The target is an OmpR/PhoB-type domain from a Bacillota protein, a fold known for binding DNA in bacterial response regulators.

Target sequence: MRKVVVVTFTDDEEDELNELLYFLNHKGRTDMKGSRGKVLDYEDLKINAVYRSVECQGEQVRLTNYEFEILYLLARNPGQVFSKEQIYTRVWKEPYYGAEDNVMGIIRRIRKKIEPDSAKPRYILNVWGMGYKFNGELMK

The site combines helical surface, including Y66, W92, D101, N102, R108 and R109, with loop residues T64 and E94 through A99. The binder is an antibody Fv with a heavy chain (HC) and a light chain (LC).

Starting binder: VH: QVQLQQSDAELVKPGASVKISCKASGYDFDDNNYHWAKQKPEQGLEWIGYIDAFEGSTKYNEKFKGKATLTADKSSSTAYMQLNSLTSEDSAVYFCKRSGASHWGQGTTLTVSS VL: DIQMTQSPASLSVSVGETVTITCRASENIKNELAWYQQKQGKSPQLLVYAASKLLDGVPSRFSGSGSGTQYSLKINSLQSEDFGSYYCQHYDGSSVTFGGGTRLEIK

Co-folded model of the target and the binder:
């Protein structure tokens, strides 16, 4: 006999929804309604927002919470320039002050994990004097 | 609420070493940098350096290279500063601070007395 | 390395007066400057960041201004709780420099 559980989430409860989907995926429950989620597919880089998973050249890449949030923010907005302040306030959700090295450090860590050559990045690009962007030329 | 709890005051003799702790709660320790500052009685603040809690990489004020060593322990969410070869000039209150935070730890008073 | 020169070193004033504290940088710091208040026996508290942005919850009688190498903190209509020490701080992502501080005392 099959059992069904129905759980509803408000728009304010998206983090809780994602945590539940993450748990169910790790238990082998891969046929979930609404779990077909958005996969951002950029050549050798795939980002799944529902499962909070990143795959680079076919291999899973483990990111910290803020590494994922920054990568996703940029990658869901390809070609858009985000200042360090914009990245910080979107991810830390607090006023930006004295944290330039923190944002830069996390960007460096992401590049080491996803860039073929972190010294010549393909995905996360610098925009001189303005900030960072995800490479818009990777769009189809 | 983000909080930084520092270790208790220390009274030590010249030539000793001391290790001051700064325990973080309320956020992801690994994704943040932690700064340290020194304040002698009735004097201003001096920046000592910072540590990236993820990679353990550090940057020091040149004045404190060789005097201070910064480390971080991810499992306990704690940043540490060790001060070596203590002299009376090291008597001060020492503060830790997270990058971007509006608040500092409460301070740790170090007294070096013969 | 960037040097920060803060003045005055101390100031004796009465409640209700207006106070201006200045901080001069050895080179253009592009508004990468913060102001802190410190009460005796307490840790520093952020008031202003990015030269002129007031932290939420800080009274509007505080204001920061300046550009280039010259920056100021102004306290309008001083209140009894405003006495203490004030520090400017430059930050550039790789190092931190504090001004020498200003001790603000009741006249």
């Amino acid at each position: 006999m099959r059992k069904v559980v129905v759980v509803t989430f408000t728009d304010d409860e998206e983090d809780e929804l994602n945590e539940l989907l993450y748990f169910l995926n790790h238990k082998g429950r891969t046929d979930m309604k609404g779990s077909r989620g958005k996969v951002l597919d950029y050549e050798d880089l795939k980002i799944n927002a529902v499962y909070r998973s990143v795959e680079c050249q076919g291999e899973q890449v483990r990111l910290t919470n803020y590494e994922f949030e920054i990568l996703y923010l940029l990658a869901r907005n390809p070609g858009q320039v985000f200042s360090k302040e914009q990245i910080y306030t979107r991810v830390w959700k607090e006023p930006y002050y004295g944290a330039e090295d923190n944002v830069m450090g996390i960007i460096r860590r992401i590049r080491k994990k996803i860039e073929p050559d972190s010294a010549k990045p393909r995905y996360i690009l610098n925009v001189w004097g303005m900030g960072y962007k995800f490479n818009g030329e990777l769009m189809k | 609420q983000v909080q930084l709890q520092q270790s208790d005051a220390e009274l030590v003799k010249p030539g000793a070493s001391v290790k001051i702790s700064c325990k973080a709660s309320g956020y992801d320790f690994d994704d943040n940098n932690y700064h340290w500052a020194k304040q002698k009685p009735e004097q201003g603040l001096e920046w000592i350096g910072y540590i990236d809690a993820f990679e353990g990489s550090t940057k020091y004020n040149e004045k404190f290279k060789g005097k201070a060593t910064l480390t971080a322990d991810k499992s306990s969410s704690t940043a540490y500063m060790q001060l070596n070869s203590l002299t009376s000039e090291d008597s001060a209150v020492y503060f830790c601070k997270r990058s971007g935070a509006s608040h500092w730890g409460q301070g740790t008073t170090l007294t070096v007395s013969s | 390395d960037i040097q920060m020169t803060q003045s005055p070193a101390s100031l004796s004033v009465s409640v209700g007066e207006t106070v201006t504290i200045t901080c001069r940088a050895s080179e253009n710091i592009k508004n990468e400057l913060a102001w802190y208040q410190q009460k005796q026996g307490k840790s520093p508290q952020l008031l202003v960041y990015a030269a002129s942005k007031l932290l939420d919850g800080v009274p509007s009688r505080f204001s920061g201004s300046g550009s280039g190498t010259q920056y100021s903190l102004k306290i309008n209509s001083l209140q009894s709780e405003d006495f203490g020490s004030y520090y400017c701080q430059h930050y550039d992502g790789s190092s931190v420099t504090f001004g020498g501080g200003t001790r603000l005392e009741i006249k």

Numbering runs sequentially along each chain rather than following an antibody scheme. Binder residues always carry HC or LC; all others belong to the target. Each mutant is compared with its parent, the best design so far. Every structure and binding effect here is computed, and none is measured in the laboratory.

## Mutant 1: HC 32 and 54

Once HC N32F and HC F54E are made, the predicted interaction with the target is strengthened. In CDR-H1, HC N32 hydrogen-bonds to W92, whereas the phenylalanine packs against both W92 and Y66. In CDR-H2, HC E54 keeps the old ring's contacts with T64 and R109 and adds a salt bridge to K113, although it sits near the like-charged E67. R109 also changes salt-bridge partner, from HC D31 to HC D52.

A ring among aromatics and an acid among bases both make chemical sense, but neither can be credited alone. This mutant becomes the parent.

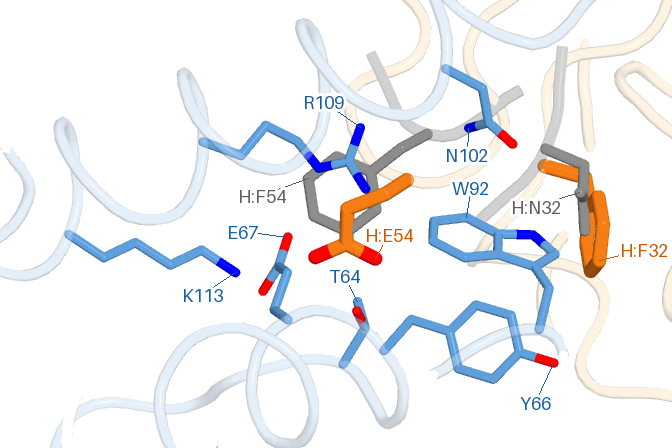
HC F54E and HC N32F with target T64, Y66, W92, R109 and K113, showing old side chains in gray, new ones in orange and target residues in blue. Here and below, any dashes link polar atoms that lie close in one sampled model; the text goes by what most predictions agree on, which may be fewer bonds.

## Mutant 2: HC 32, 54 and 102

With HC F32N, HC E54Y and HC S102T, predicted affinity seems about the same as the parent's. HC N32 trades aromatic packing for its earlier hydrogen bond to W92. HC Y54 still lies against T64 and R109, and it hydrogen-bonds to K113 without bringing a charge near E67. HC 102, in CDR-H3, makes no lasting contact either way. Gains and losses may cancel, and the parent stays.

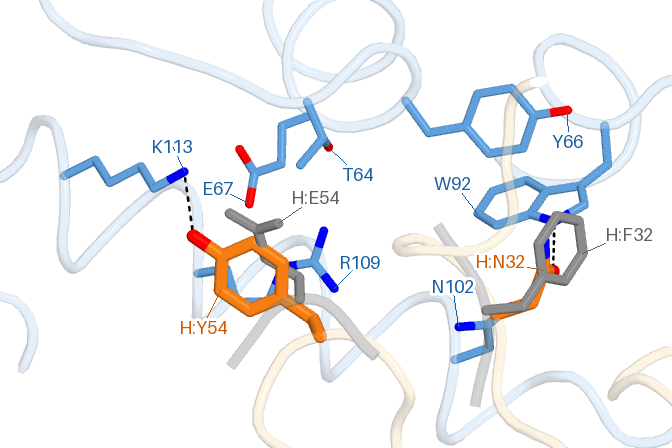
HC E54Y and HC F32N near target T64, Y66, E67, W92, R109 and K113.

## Mutant 3: HC 55 and 101

Trying HC E55D with HC A101S makes binding drop, per the model. HC E55 in CDR-H2 forms salt bridges with R108 and K112; the aspartate, one methylene shorter, loses both and only rests against R109. HC 101 in CDR-H3 merely grazes the target before and after. Insufficient reach in this pose is a plausible cause, and both mutations are dropped.

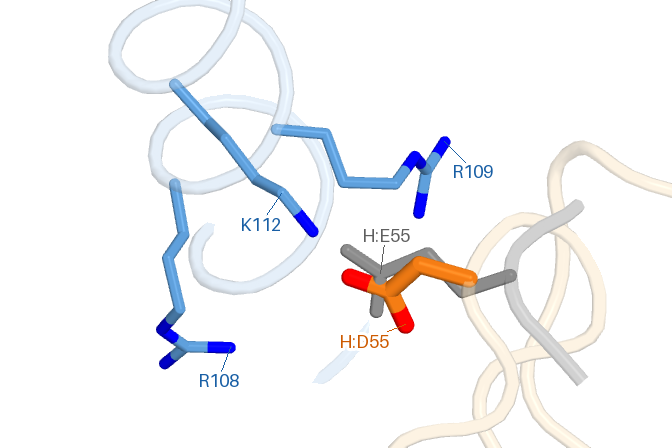
HC E55D beside target R108, R109 and K112.

## Mutant 4: HC 52 and 101, LC 49

Benchmarked against the parent, the mutant with HC D52K, HC A101K and LC Y49I ranks far lower for predicted binding. No reliable pose emerges, so only the old contacts can guide us. HC D52 in CDR-H2 pairs with R109, which a lysine would probably repel. HC K101 puts a long chain where alanine just brushes the target, and LC I49 removes a framework ring that packs against Y97. Any of these could be responsible, and none is kept.

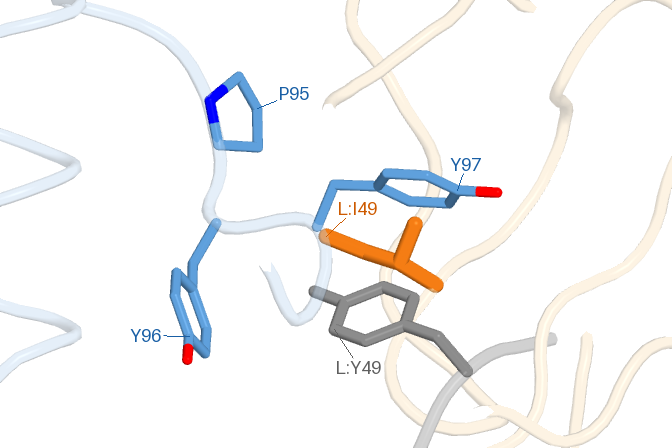
LC Y49I beside target P95, Y96 and Y97.

## Mutant 5: HC 52, LC 56

Carrying HC D52N and LC D56G, the binder is predicted to be greatly impaired relative to the parent. Asparagine has nearly the shape of aspartate but no charge, and HC N52 loses both the salt bridge and the packing with R109, even as HC D31 picks up a bridge to that arginine. LC 56, in CDR-L2, has no stable contact in either form. This suggests that the charge at HC 52 matters, though glycine could also loosen CDR-L2. The parent is retained.

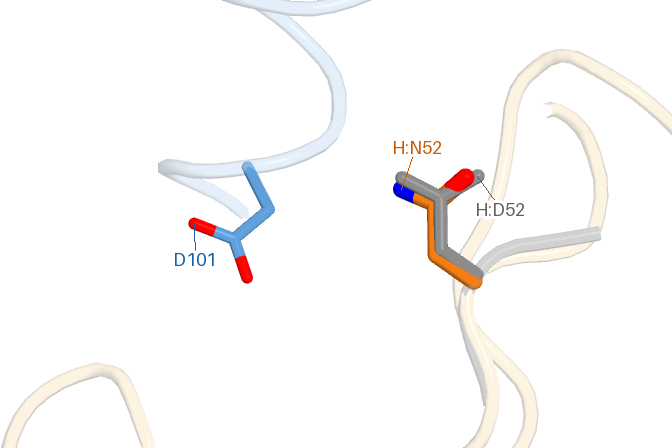
HC D52N with target D101, the old binder superposed on the new pose.

## Mutant 6: HC 28 and 101

Once HC D28E and HC A101Y are made, the modelled interaction is severely undermined, and no trustworthy pose remains. In the parent, HC D28 in CDR-H1 hydrogen-bonds to N65, while HC A101 lightly touches Y88, E94 and Y97. A longer acid might disturb that bond, or tyrosine might not fit. Both bulky replacements at HC 101 accompany a lost pose, hinting at limited room, though neither is tested alone. The mutant is discarded.

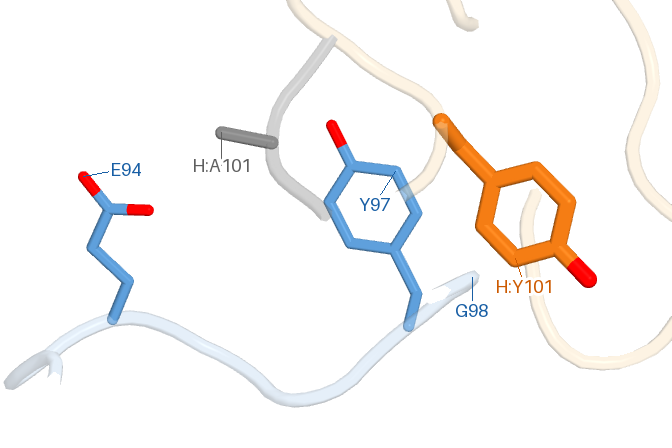
HC A101Y near target E94, Y97 and G98, with the mutant overlaid on the parent's pose.

## Mutant 7: LC 32 and 96

With LC E32K and LC V96R, affinity appears higher than the parent's in the prediction. LC E32 in CDR-L1 sits near E100, acid against acid. Lysine removes that pairing without making a steady contact of its own. In CDR-L3, LC R96 reaches the backbone of G98 with a hydrogen bond, where valine has no firm contact. Positive charge probably suits this acidic stretch of the target, and both mutations carry forward.

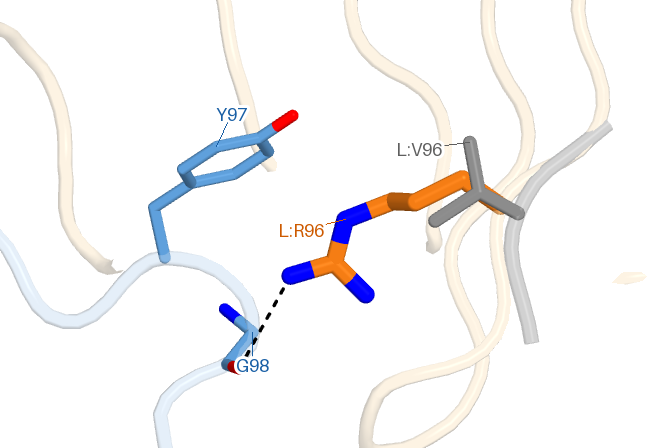
LC V96R near target Y97 and G98, with the old binder superposed on the new pose.

## Mutant 8: HC 31 and 55, LC 55

Trying HC D31E, HC E55D and LC L55A together makes binding rise, per the model. In CDR-H1, HC E31 keeps the aspartate's contacts with T64, Y66, N102 and R109 and adds a backbone hydrogen bond to W92. HC D55 gives up K112 but this time holds R108. LC A55 in CDR-L2 packs against Y97, which the leucine does not steadily touch.

The pose also shifts. HC F32 leaves Y66, while HC N33 and HC H35 gain hydrogen bonds to D101. In this arrangement LC K32 forms a salt bridge with E100, and LC R96 one with D101. HC E55D also appears in the weaker mutant 3, so its effect may depend on the pose and the accompanying mutations. All three changes enter the new parent.

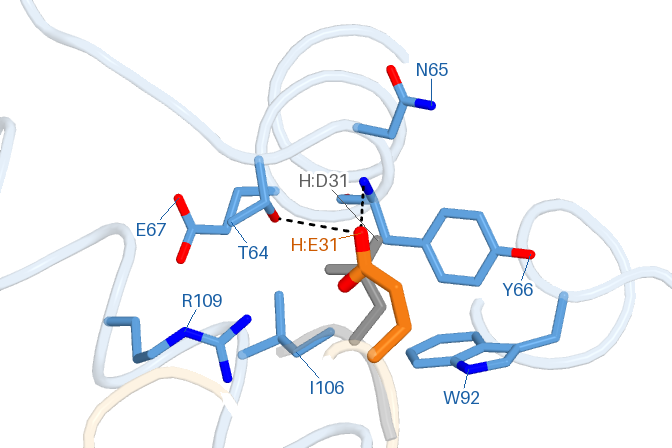
HC D31E among target T64, N65, Y66, W92 and R109.

## Mutant 9: HC 99, LC 56

Against the parent, the mutant with HC S99E and LC D56F ranks far lower for predicted binding. HC S99 in CDR-H3 hydrogen-bonds to N102. The glutamate packs against A99, D101 and N102 and bonds to the backbone of the last two, but brings its charge close to D101. HC N33 and HC H35 lose their bonds to the D101 side chain, and HC E31 loses its bridge to R109. LC F56 preserves the aspartate's backbone bond to Y97. Repulsion may contribute, but the two mutations cannot be separated, and neither is kept.

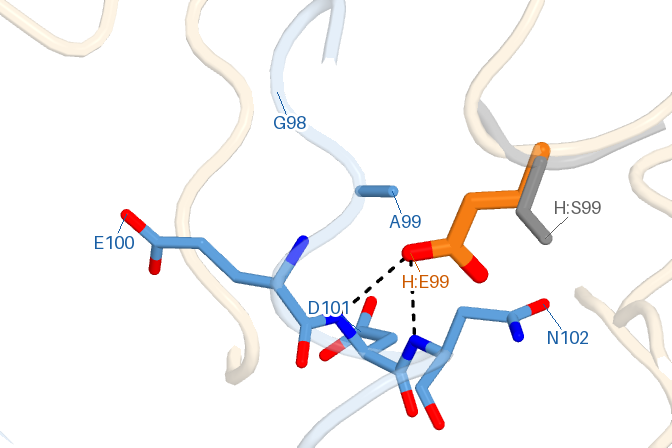
HC S99E beside target A99, E100, D101 and N102.

## Mutant 10: HC 53 and 57

Carrying HC A53P and HC S57Y, the binder is essentially unchanged in predicted binding. Both lie in CDR-H2. HC 53 has no persistent contact as either residue, while HC Y57 packs against R108, which serine only skims. The extra contact brings no evident benefit, so the parent stands.

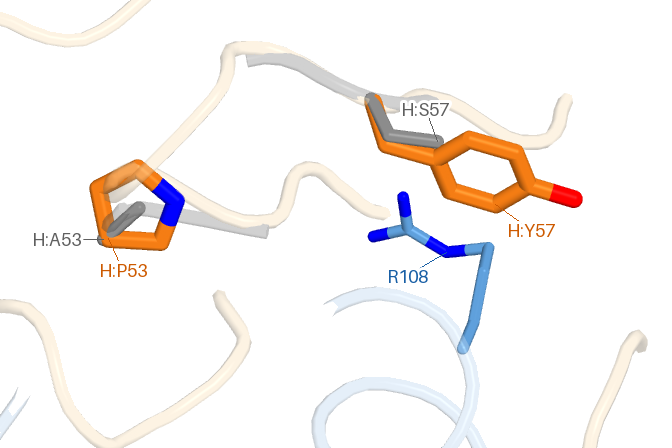
HC S57Y and HC A53P with target R108.

## Mutant 11: HC 32 and 54, LC 32

Once HC F32N, HC E54F and LC K32E restore three starting residues, the predicted interaction is greatly undermined. HC N32 swaps packing on W92 for a hydrogen bond, and HC F54 touches T64 and R109 as the glutamate does. LC E32 turns the salt bridge with E100 into a like-charge encounter, and HC D55 loses R108 and R109. Since mutant 2 tolerates similar HC changes, the LC charge reversal is the leading suspect, although the parent differs there. The reversions are rejected.

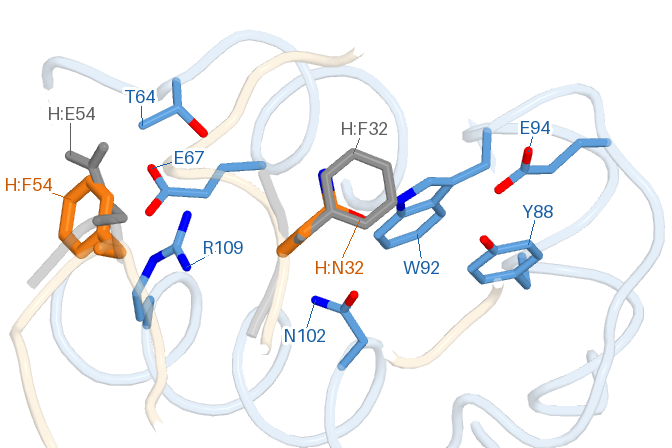
HC E54F and HC F32N near target T64, W92 and R109.

## Mutant 12: HC 99 and 101, LC 93

With HC S99E, HC A101G and LC G93N, computed affinity seems to match the parent's. HC E99 repeats its contacts from mutant 9, and the D101 side chain again loses its bonds to HC N33 and HC H35. This time, however, the bridge from HC E31 to R109 survives, and HC G101 gains a backbone hydrogen bond to E94. LC N93 in CDR-L3 loses the glycine's faint contacts.

Glutamate at HC 99 is therefore tolerable in some settings, and repulsion alone cannot explain mutant 9. The parent is unchanged.

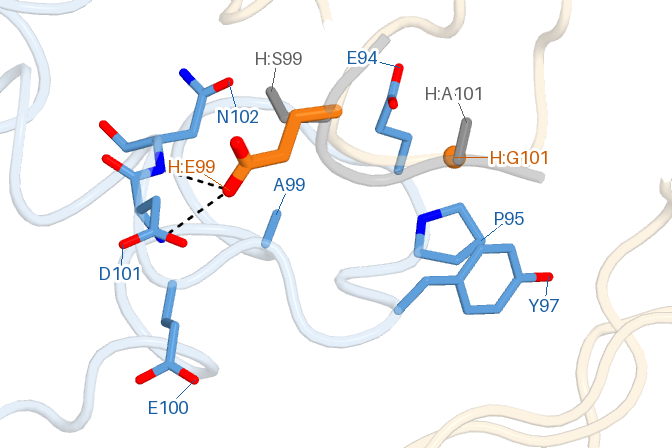
HC S99E and HC A101G near target E94, Y97, A99, D101 and N102.

## Mutant 13: HC 98 and 102

Trying HC R98N with HC S102A makes binding drop sharply, per the model. HC R98 in CDR-H3 forms a salt bridge with E94, whereas the short, neutral asparagine finds no stable partner. HC A102 packs against Y97 more closely than serine does. The missing bridge is the likelier cause, and the mutant is set aside.

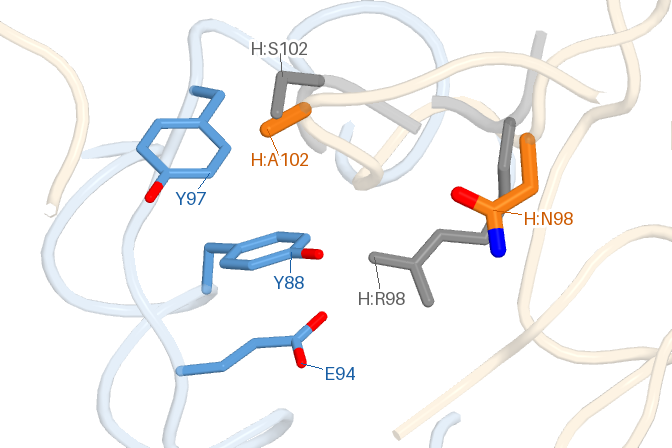
HC S102A and HC R98N near target Y88, E94 and Y97.

## Mutant 14: HC 33 and 98

Benchmarked against the parent, the mutant with HC N33T and HC R98V ranks far lower for predicted binding. In CDR-H1, HC T33 keeps the asparagine's bond to the D101 side chain but loses the one to its backbone. HC V98 cannot pair with E94. Two different replacements of HC R98 now coincide with large losses, supporting a role for that bridge, though each has a companion mutation. Neither change is kept.

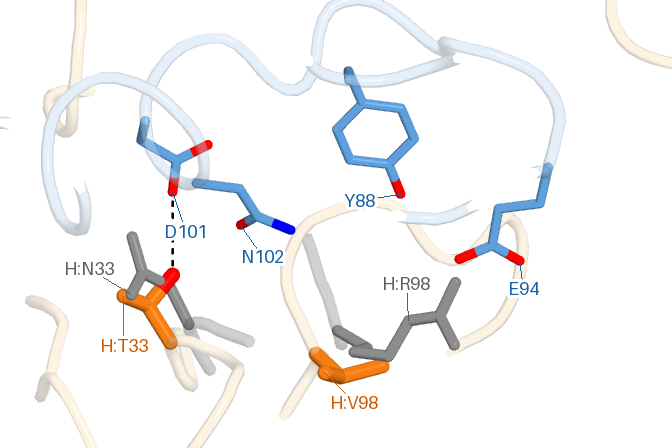
HC N33T and HC R98V near target E94, D101 and N102.

## What the target favors

The best design is mutant 8, with a confidently modelled interface and predicted binding far better than the start's. It carries HC D31E, HC N32F, HC F54E, HC E55D, LC E32K, LC L55A and LC V96R.

Final binder: VH: QVQLQQSDAELVKPGASVKISCKASGYDFDEFNYHWAKQKPEQGLEWIGYIDAEDGSTKYNEKFKGKATLTADKSSSTAYMQLNSLTSEDSAVYFCKRSGASHWGQGTTLTVSS VL: DIQMTQSPASLSVSVGETVTITCRASENIKNKLAWYQQKQGKSPQLLVYAASKLADGVPSRFSGSGSGTQYSLKINSLQSEDFGSYYCQHYDGSSRTFGGGTRLEIK

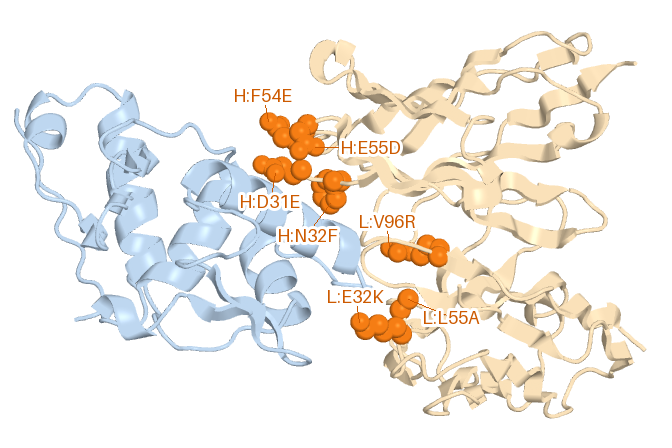
The final complex, with the target in pale blue, the binder in pale orange and side chains that differ from the start as orange spheres.

The predictions favor matching charge on both sides of the site. Acids at HC 31, HC 52 and HC 55 meet the basic patch of R108 and R109. Bases meet the target's acids: HC R98 pairs with E94, LC K32 with E100, LC R96 with D101 and LC K53 with E85.

Around these pairs, the favored design places hydrogen-bonding side chains at HC 33, HC 35 and HC 99 against D101 and N102. HC F32 packs against W92, and LC L46, LC Y49 and LC A55 surround Y97. HC 32 and HC 54 seem to allow some variation, as do HC 53 and HC 57.

The predictions discourage removing the charge at HC 52 or HC 98, placing an acid at LC 32, and putting bulk at HC 101. Because every mutant combines changes, these preferences are inferences, and each may depend on the pose.